Engineer: The starting design is an 87-residue minibinder against a bacterial Archease domain-containing protein.

Target: MTYRFVPHTADIRASIEAPTFRRLLEDLVQVLRELVAGDRPVQPHTARVIAVQAPDPPELLLALSREILDAFQLDGFVPARLEIDTLTQPPEPPSLRGRVLGEQFDPARHETQPEIKAVTRHGLVAEPTTEGWRAALLFDV

Starting binder: GVDIDFDADAETVTFTFPSGDTVTVDVSDPGEVTFTPSSPDLTEDDAYAAMDLNFFDDPRFSRRERRKNPALRRLVRAYLEWFRRLN

This is the structural model for those sequences.
Amino acid sequence: MTYRFVPHTADIRASIEAPTFRRLLEDLVQVLRELVAGDRPVQPHTARVIAVQAPDPPELLLALSREILDAFQLDGFVPARLEIDTLTQPPEPPSLRGRVLGEQFDPARHETQPEIKAVTRHGLVAEPTTEGWRAALLFDV
Amino acid sequence: GVDIDFDADAETVTFTFPSGDTVTVDVSDPGEVTFTPSSPDLTEDDAYAAMDLNFFDDPRFSRRERRKNPALRRLVRAYLEWFRRLN
């Protein structure tokens, strides 16, 4: 297991540890999948093109999370997984291009979860470690 | 609390506060969201804060209803942009 949820009274906090920056981003999308659909399977029926870039890794994670959560909140798109075509990482400004695979939210097949209103910069961490990468994110509910 | 009324024909959302004062949000234009308070004591921030408390749990404004109704999506997009300015 490369991520876990950390208890918090008013918000949801996620902690991720991954061996590479690519895996960190893939695991972030798995965190978002669980936040919006629970433990239920999410099928990769459709794809949404994604391109994000940022000055540093914390801001890249924020941009990716916001784009995916916006698609869920506005269009009902549930993420299944991230497929990365191109990835730039430190020491260069990070960026990725690819797609998010997923499907439309269906209350008969997906577990209804508390509304995630936003992801914030508060407590936002994404940094290298001796064993790879770690991240922490706070989701407002 | 704050009562929320959606007029689907006019594409407006009206927040009615305990004082009886209102903020009406016009979401009929894809490019512009406008706020009309009934009192100088109210601003667009009051409407967004009311959304934070009462909007997202209301089945009239569920993600399913947002998918069907561009006006509701425009309101939610405006809320998300407002929230980002605070953070």
């Amino acid at each position: 297991m490369t991520y876990r949820f950390v208890p918090h009274t008013a918000d949801i906090r996620a902690s991720i540890e991954a061996p590479t920056f690519r895996r960190l981003l893939e695991d972030l999308v798995q965190v978002l999948r669980e936040l919006v659909a629970g433990d239920r399977p999410v099928q990769p029926h459709t794809a949404r093109v994604i391109a994000v870039q940022a000055p540093d890794p914390p801001e890249l994670l924020l941009a990716l999370s916001r784009e995916i959560l916006d698609a869920f909140q506005l269009d009902g798109f549930v993420p299944a997984r991230l497929e990365i075509d191109t990835l730039t990482q430190p020491p260069e400004p990070p960026s990725l291009r690819g797609r998010v695979l997923g499907e439309q939210f269906d209350p008969a097949r997906h577990e209804t979860q508390p509304e995630i209103k936003a992801v914030t910069r508060h407590g936002l961490v994404a940094e290298p470690t001796t064993e790879g990468w770690r991240a922490a994110l706070l989701f407002d509910v | 609390g704050v009562d929320i009324d959606f007029d689907a024909d006019a594409e407006t959302v009206t927040f009615t506060f305990p004082s009886g004062d209102t903020v009406t949000v016009d979401v009929s234009d894809p490019g512009e969201v406008t706020f009309t308070p009934s009192s100088p004591d109210l601003t667009e921030d009051d409407a967004y804060a009311a959304m934070d408390l009462n909007f997202f749990d209301d089945p009239r404004f569920s993600r399913r209803e947002r998918r069907k109704n561009p006006a509701l999506r425009r309101l939610v997009r405006a809320y998300l942009e407002w929230f980002r300015r605070l953070n």

How does it sit?

Analyst: All structures and effects here come from computer predictions, not measurements. In the binder's first helix, D52 forms a salt bridge and a backbone hydrogen bond with target K117, while F56 rests on E115. From the second, binder R63 and R66 both pair with target E115. The third lays R73, V76 and R77 against target L74, and F83 against target A118, T120 and D140.

Engineer: The first step is R84E, near the end of the binder's third helix. What happens?

Analyst: Predicted affinity decreases sharply. Binder R84 lies against the similarly charged target R66 but forms a salt bridge with target D70. Glutamate gives up that bridge, which may be costly in this background, though no reliable pose emerges to confirm it. The starting design remains the current lead.

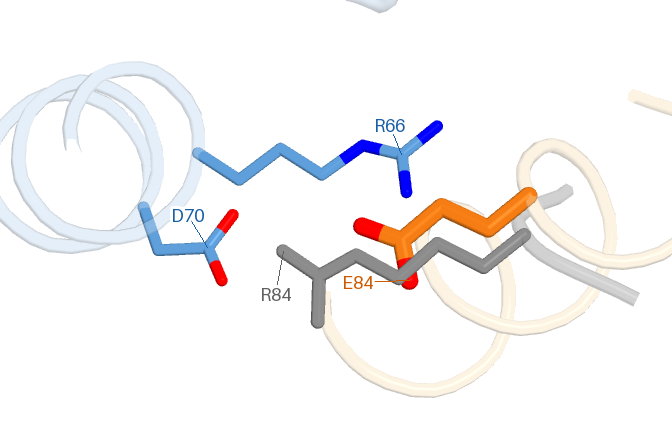
R84E beside target R66 and D70, with the old side chain gray, the new one orange and target residues blue. Each close-up shows one of several predicted models, with close polar atoms joined by dashes; only those that persist from model to model count as bonds in the text.

Engineer: What about R66H, in the binder's second helix?

Analyst: It is a poorer predicted binder, so arginine stays. That arginine pairs with target E115 and hydrogen-bonds to the backbone of target Q73. Histidine is shorter and mostly neutral, so it probably cannot do both, but its placement is uncertain.

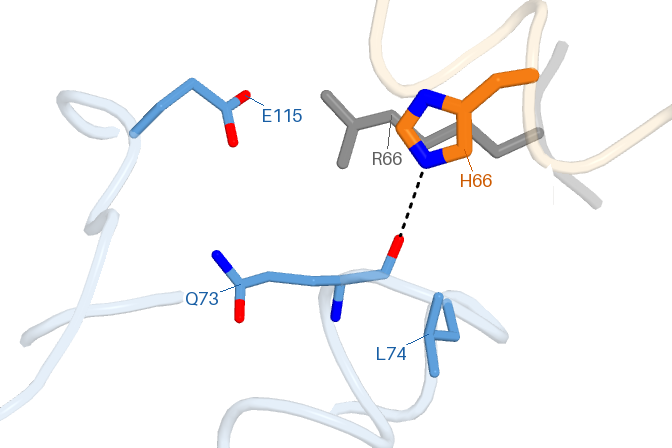
R66H with target Q73, L74 and E115.

Engineer: And R63L+F83Y+R84E together?

Analyst: This is expected to be a weaker binder, and it is dropped. It removes the salt bridges to target E115 and D70 from positions 63 and 84, and adds a hydroxyl to the ring near target D140. Without a dependable structure, the individual effects cannot be separated.

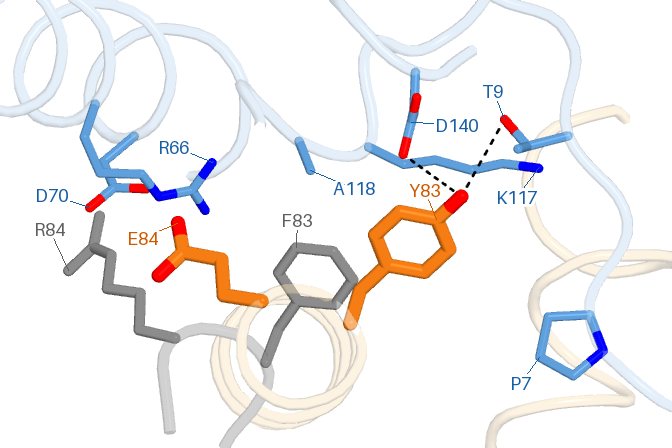
F83Y and R84E amid target residues including R66, D70, A118 and D140.

Engineer: How does R84K compare?

Analyst: Predicted affinity is essentially unchanged. Lysine keeps the salt bridge to target D70 and the packing on target R66, so another long, positive side chain seems to serve equally well. The starting design is still the current lead.

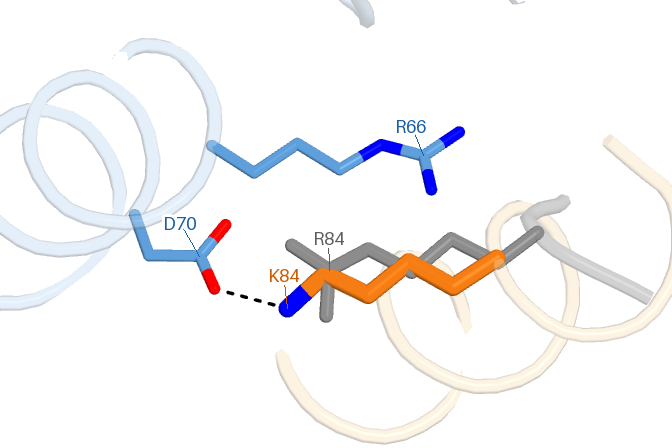
R84K between target R66 and D70.

Engineer: Next comes R77K+Y79W+R84E, all in the third helix.

Analyst: Predicted affinity increases, making this the current lead. Binder K77 rests on target L74 as the arginine did. Where Y79 only grazes target K117, the larger W79 packs against it, and a broad aromatic ring suits lysine's long carbon chain. Binder E84 lies on target R66, despite the nearby negative charge of D70. Elsewhere, binder L80 comes onto target L74. Since R84E fares badly alone, its effect evidently depends on its companions. The tryptophan is a plausible contributor, but this step does not isolate it.

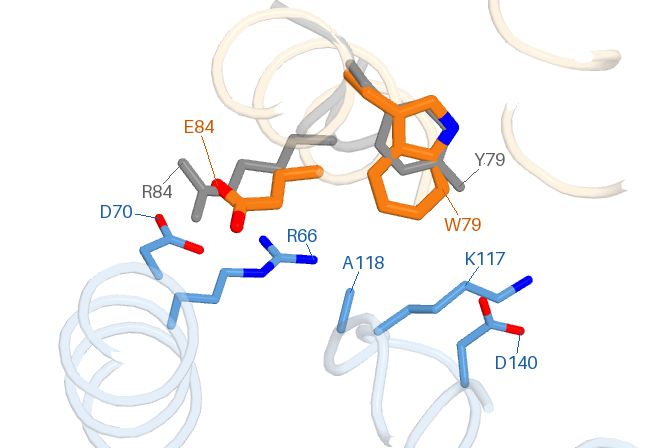
R84E and Y79W with target R66, D70, K117, A118 and D140.

Engineer: From that lead, what does F56A+E84F do?

Analyst: The result is a much poorer predicted binder, with no clear docking arrangement. Alanine removes the ring that now packs on target K117, and phenylalanine brings a bulky, nonpolar group to the charged target pair R66 and D70. Either could be responsible, and neither is kept.

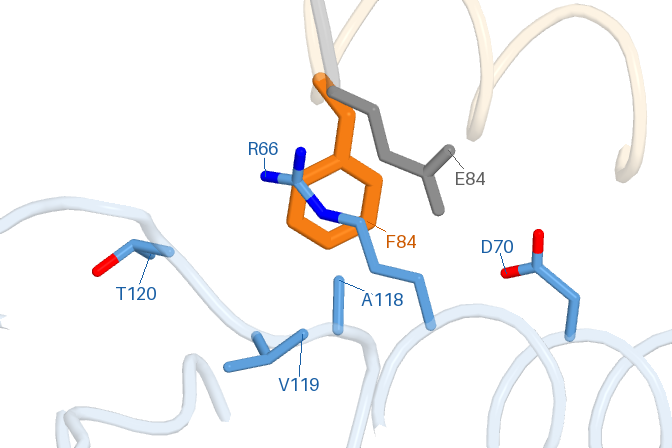
E84F laid onto the earlier design's pose, near target R66, D70 and A118.

Engineer: What about R63L+F83Y on the current lead?

Analyst: The pair gives a better predicted binder and is carried forward. Binder L63 gives up arginine's salt bridge with target E115 but packs on target F72, Q73 and F105, a largely aromatic patch that suits leucine. Y83 still touches target A118 and D140, and its hydroxyl now hydrogen-bonds to D140. Binder R64 also gains contacts with target P107 and E111, while binder R73 loses its hold on target L74 and D75. The two replacements share the credit. They also appear in the third step, so the difference from that outcome points to K77, W79 or both.

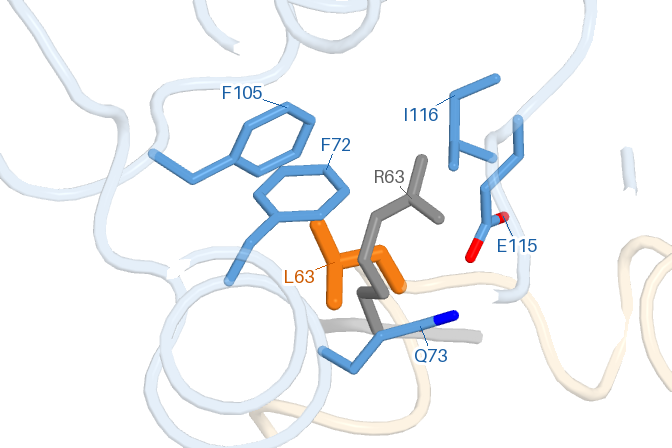
R63L with target F72, Q73, F105, E115 and I116.

Engineer: Then R67A, in the second helix?

Analyst: Predicted affinity stays about level. Binder R67 only brushes target Q104, and alanine makes no lasting contact, so there seems little to lose. The current lead keeps its arginine.

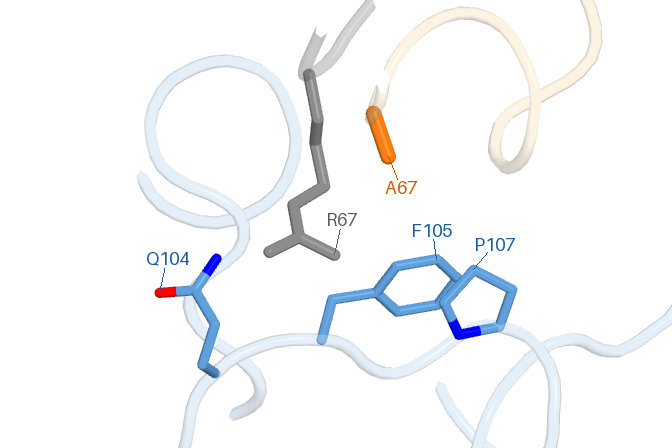
R67A near target Q104, F105 and P107.

Engineer: What does E84D do?

Analyst: It is expected to be a far weaker binder, so glutamate stays. Aspartate has the same charge but is one carbon shorter. It may fail to lie along target R66 while still feeling the repulsion of target D70. That is an inference, as the complex has no trustworthy pose.

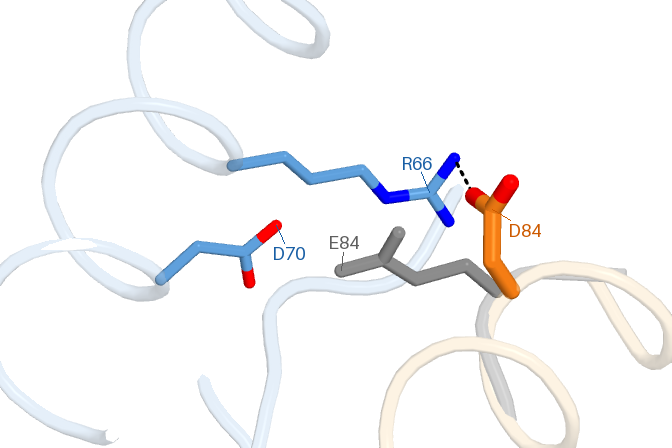
E84D beside target R66 and D70.

Engineer: And L63M?

Analyst: Predicted affinity decreases steeply, and leucine is retained. Methionine still touches target F72 and Q73 but loses F105, and binder R64 loses its salt bridge to target E111. Leucine's branched shape may fit this patch better than a slender, flexible chain, so being hydrophobic appears not to be enough.

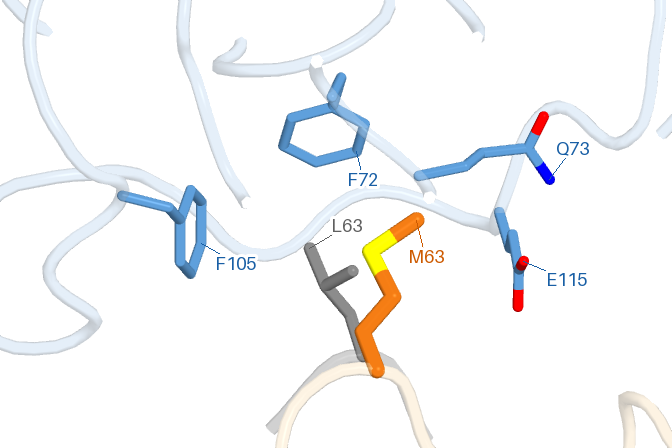
L63M with target F72, Q73, F105 and E115.

Engineer: Over in the first helix, what comes of D52A?

Analyst: A much poorer predicted binder results, and D52 stays. The aspartate has both a backbone hydrogen bond and a salt bridge with target K117. Alanine cannot form the bridge, and that loss probably outweighs any relief from sitting near the negative target D140. The variant's position on the target is unresolved.

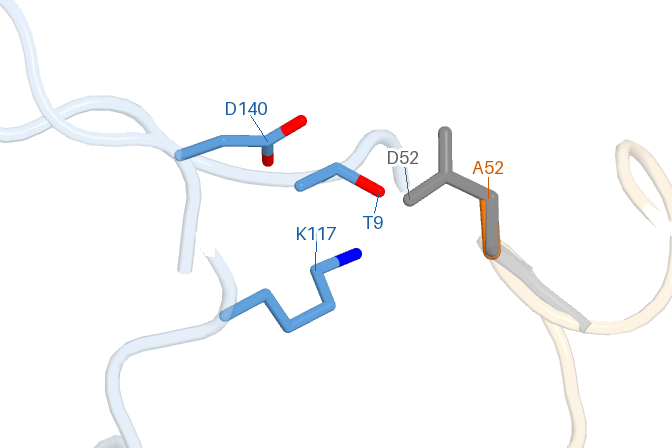
D52A laid onto the earlier design's pose, with target T9, K117 and D140.

Engineer: How does L80E fare, in the third helix?

Analyst: There is a large decrease in predicted affinity, so it is set aside. Binder L80 makes a nonpolar contact with target L74. Glutamate would put a charge against that leucine, close to the acidic target D70. This is a likely mismatch, although no convincing pose shows it.

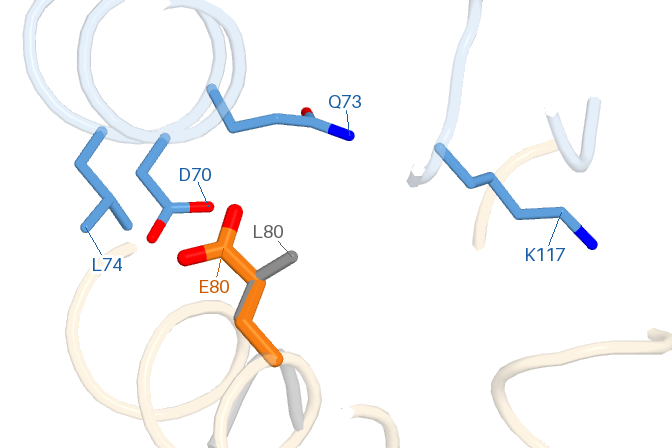
L80E laid onto the earlier design's pose, near target D70, Q73, L74 and K117.

Engineer: What about F56E+L80Y+E84Q?

Analyst: The combination is expected to be a weaker binder, and the current lead stands. The binder shifts on the target. E56 leaves target K117 for P114, near the similarly charged E115. Y80 spreads over target R66, Q73, L74, E115 and K117, hydrogen-bonding to Q73 and E115. Q84 moves off target R66 to touch A118 and bond to the V119 backbone. Meanwhile, binder D52 loses its backbone bond to target K117, and binder R64 leaves target P107. The new contacts apparently do not repay these losses, though no single replacement can be blamed.

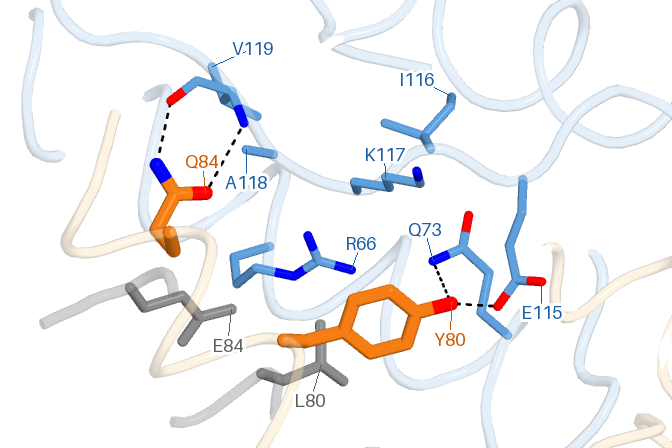
L80Y and E84Q with target residues including R66, Q73, E115, K117 and V119.

Engineer: Next is D57R, in the first helix.

Analyst: Predicted affinity increases greatly, and this becomes the current lead. Binder D57 has no persistent target contact, and R57 merely sits near the positive target K117, so local contacts do not explain the gain. Farther away, binder R73 recovers its packing and backbone hydrogen bond with target L74, along with its salt bridge to D75. The charge reversal may act indirectly on how the binder settles.

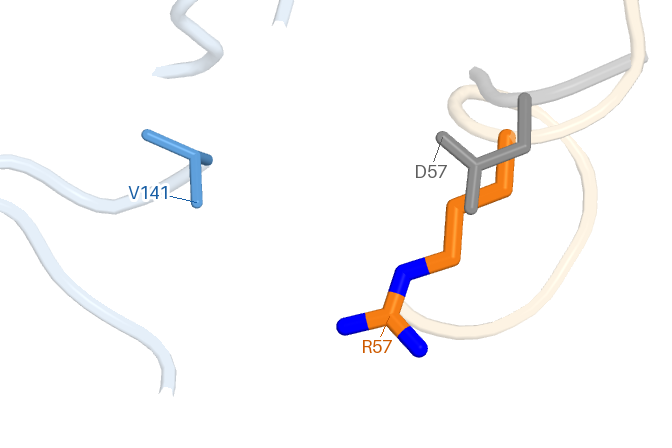
D57R with target V141.

Engineer: From there, what does L63R+K77R+Y83R give?

Analyst: It gives a far poorer predicted binder, with no settled pose, and is not kept. Positions 63 and 77 return to their original arginines, the former giving up leucine's fit against target F72 and F105. Position 83 loses the tyrosine that packs on target A118 and bonds to D140. Arginine could in principle pair with D140, but nothing shows it doing so, and the three effects remain entangled.

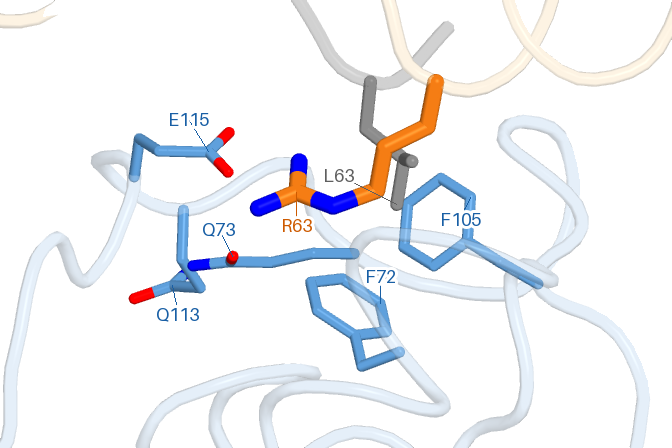
L63R with target F72, Q73, F105, Q113 and E115.

Engineer: And Y83E by itself?

Analyst: Predicted affinity decreases heavily, so tyrosine stays. Glutamate removes the ring over target A118 and replaces a hydrogen-bond donor with a negative charge facing target D140. Lost packing and repulsion are both plausible causes, though the bound structure is uncertain.

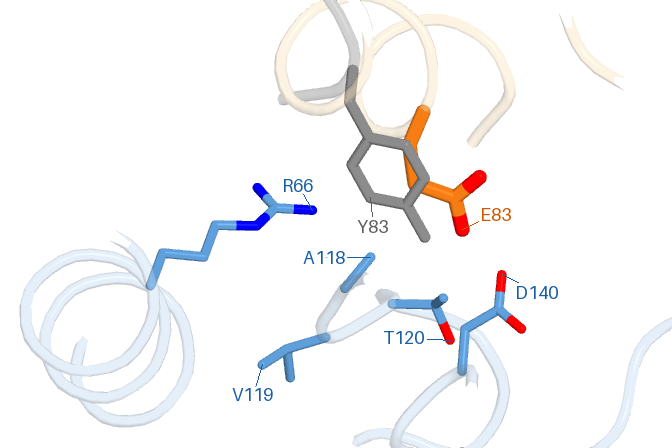
Y83E near target R66, A118, V119, T120 and D140.

Engineer: What about R64F+R66N+Y83E?

Analyst: This is expected to be a much weaker binder, leaving the current lead in place. Binder R64 packs on target P107 and pairs with E111, while binder R66 bonds to target Q73 and pairs with E115. Neither replacement can keep its salt bridge. However, no credible pose emerges and Y83E is damaging alone, so this says little about the other two.

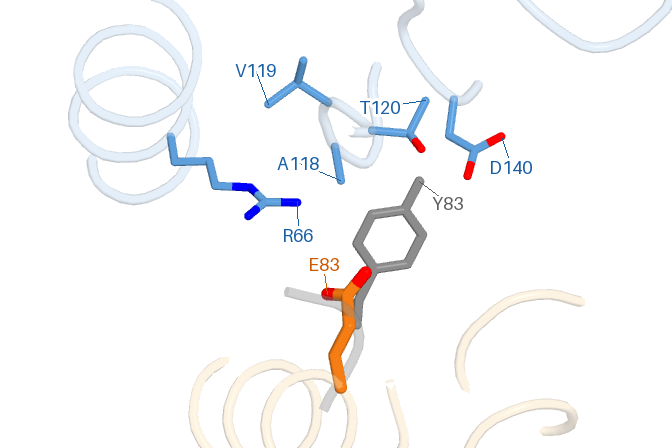
Y83E laid onto the earlier design's pose, with target R66, A118, V119, T120 and D140.

Engineer: And R73Y, in the binder's third helix?

Analyst: Predicted affinity decreases markedly, and arginine is kept. Binder R73 lies along target L74, bonds to its backbone and pairs with target D75. Tyrosine might offer packing but cannot supply the charge, a likely reason for the drop, although its pose is in doubt.

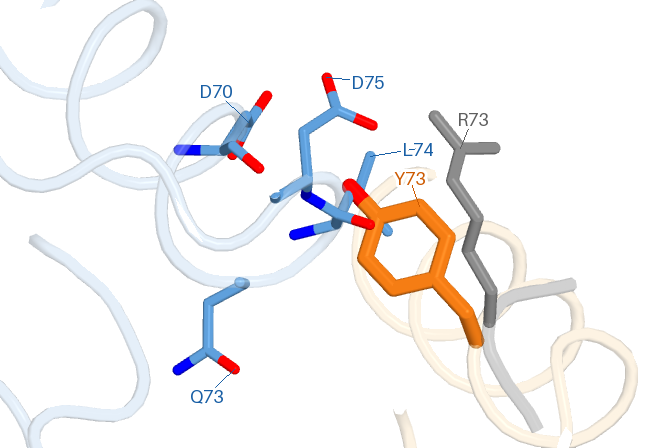
R73Y laid onto the earlier design's pose, near target D70, Q73, L74 and D75.

Engineer: Which design comes out best overall?

Analyst: The one carrying D57R+R63L+K77 in place of R77, together with Y79W+F83Y+R84E. It is a far better predicted binder than the start, with a confidently modelled interface.

Final binder: GVDIDFDADAETVTFTFPSGDTVTVDVSDPGEVTFTPSSPDLTEDDAYAAMDLNFFRDPRFSLRERRKNPALRRLVKAWLEWYERLN

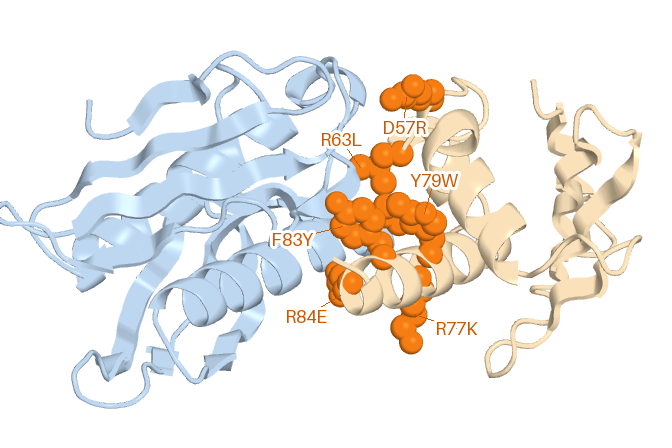
The whole final complex, with the target pale blue, the binder pale orange and side chains that differ from the start as orange spheres.

Engineer: So what does this target want from a binder?

Analyst: The predictions favor fitted nonpolar contacts bordered by salt bridges. On the binder, that means leucine at 63 against target F72 and F105, and leucine at 80, with V76 and K77, around target L74. Target K117 takes an aspartate at 52 and aromatic rings at 56 and 79, while tyrosine at 83 covers target A118 and bonds to D140. The evidence for those three rings comes partly or wholly from combined replacements.

Binder arginines at 64, 66 and 73 meet target E111, E115 and D75, respectively, with direct support for the latter two. Arginine at 57 is strongly favored over aspartate, for unclear reasons, whereas 67 tolerates alanine where it is tried. Position 84 depends on context: arginine or lysine suits the starting design, and glutamate is accepted alongside K77 and W79.

The predictions disfavor glutamate at 80 or 83, methionine at 63, shortening E84 to aspartate, and removing the charges at 52, 66 or 73.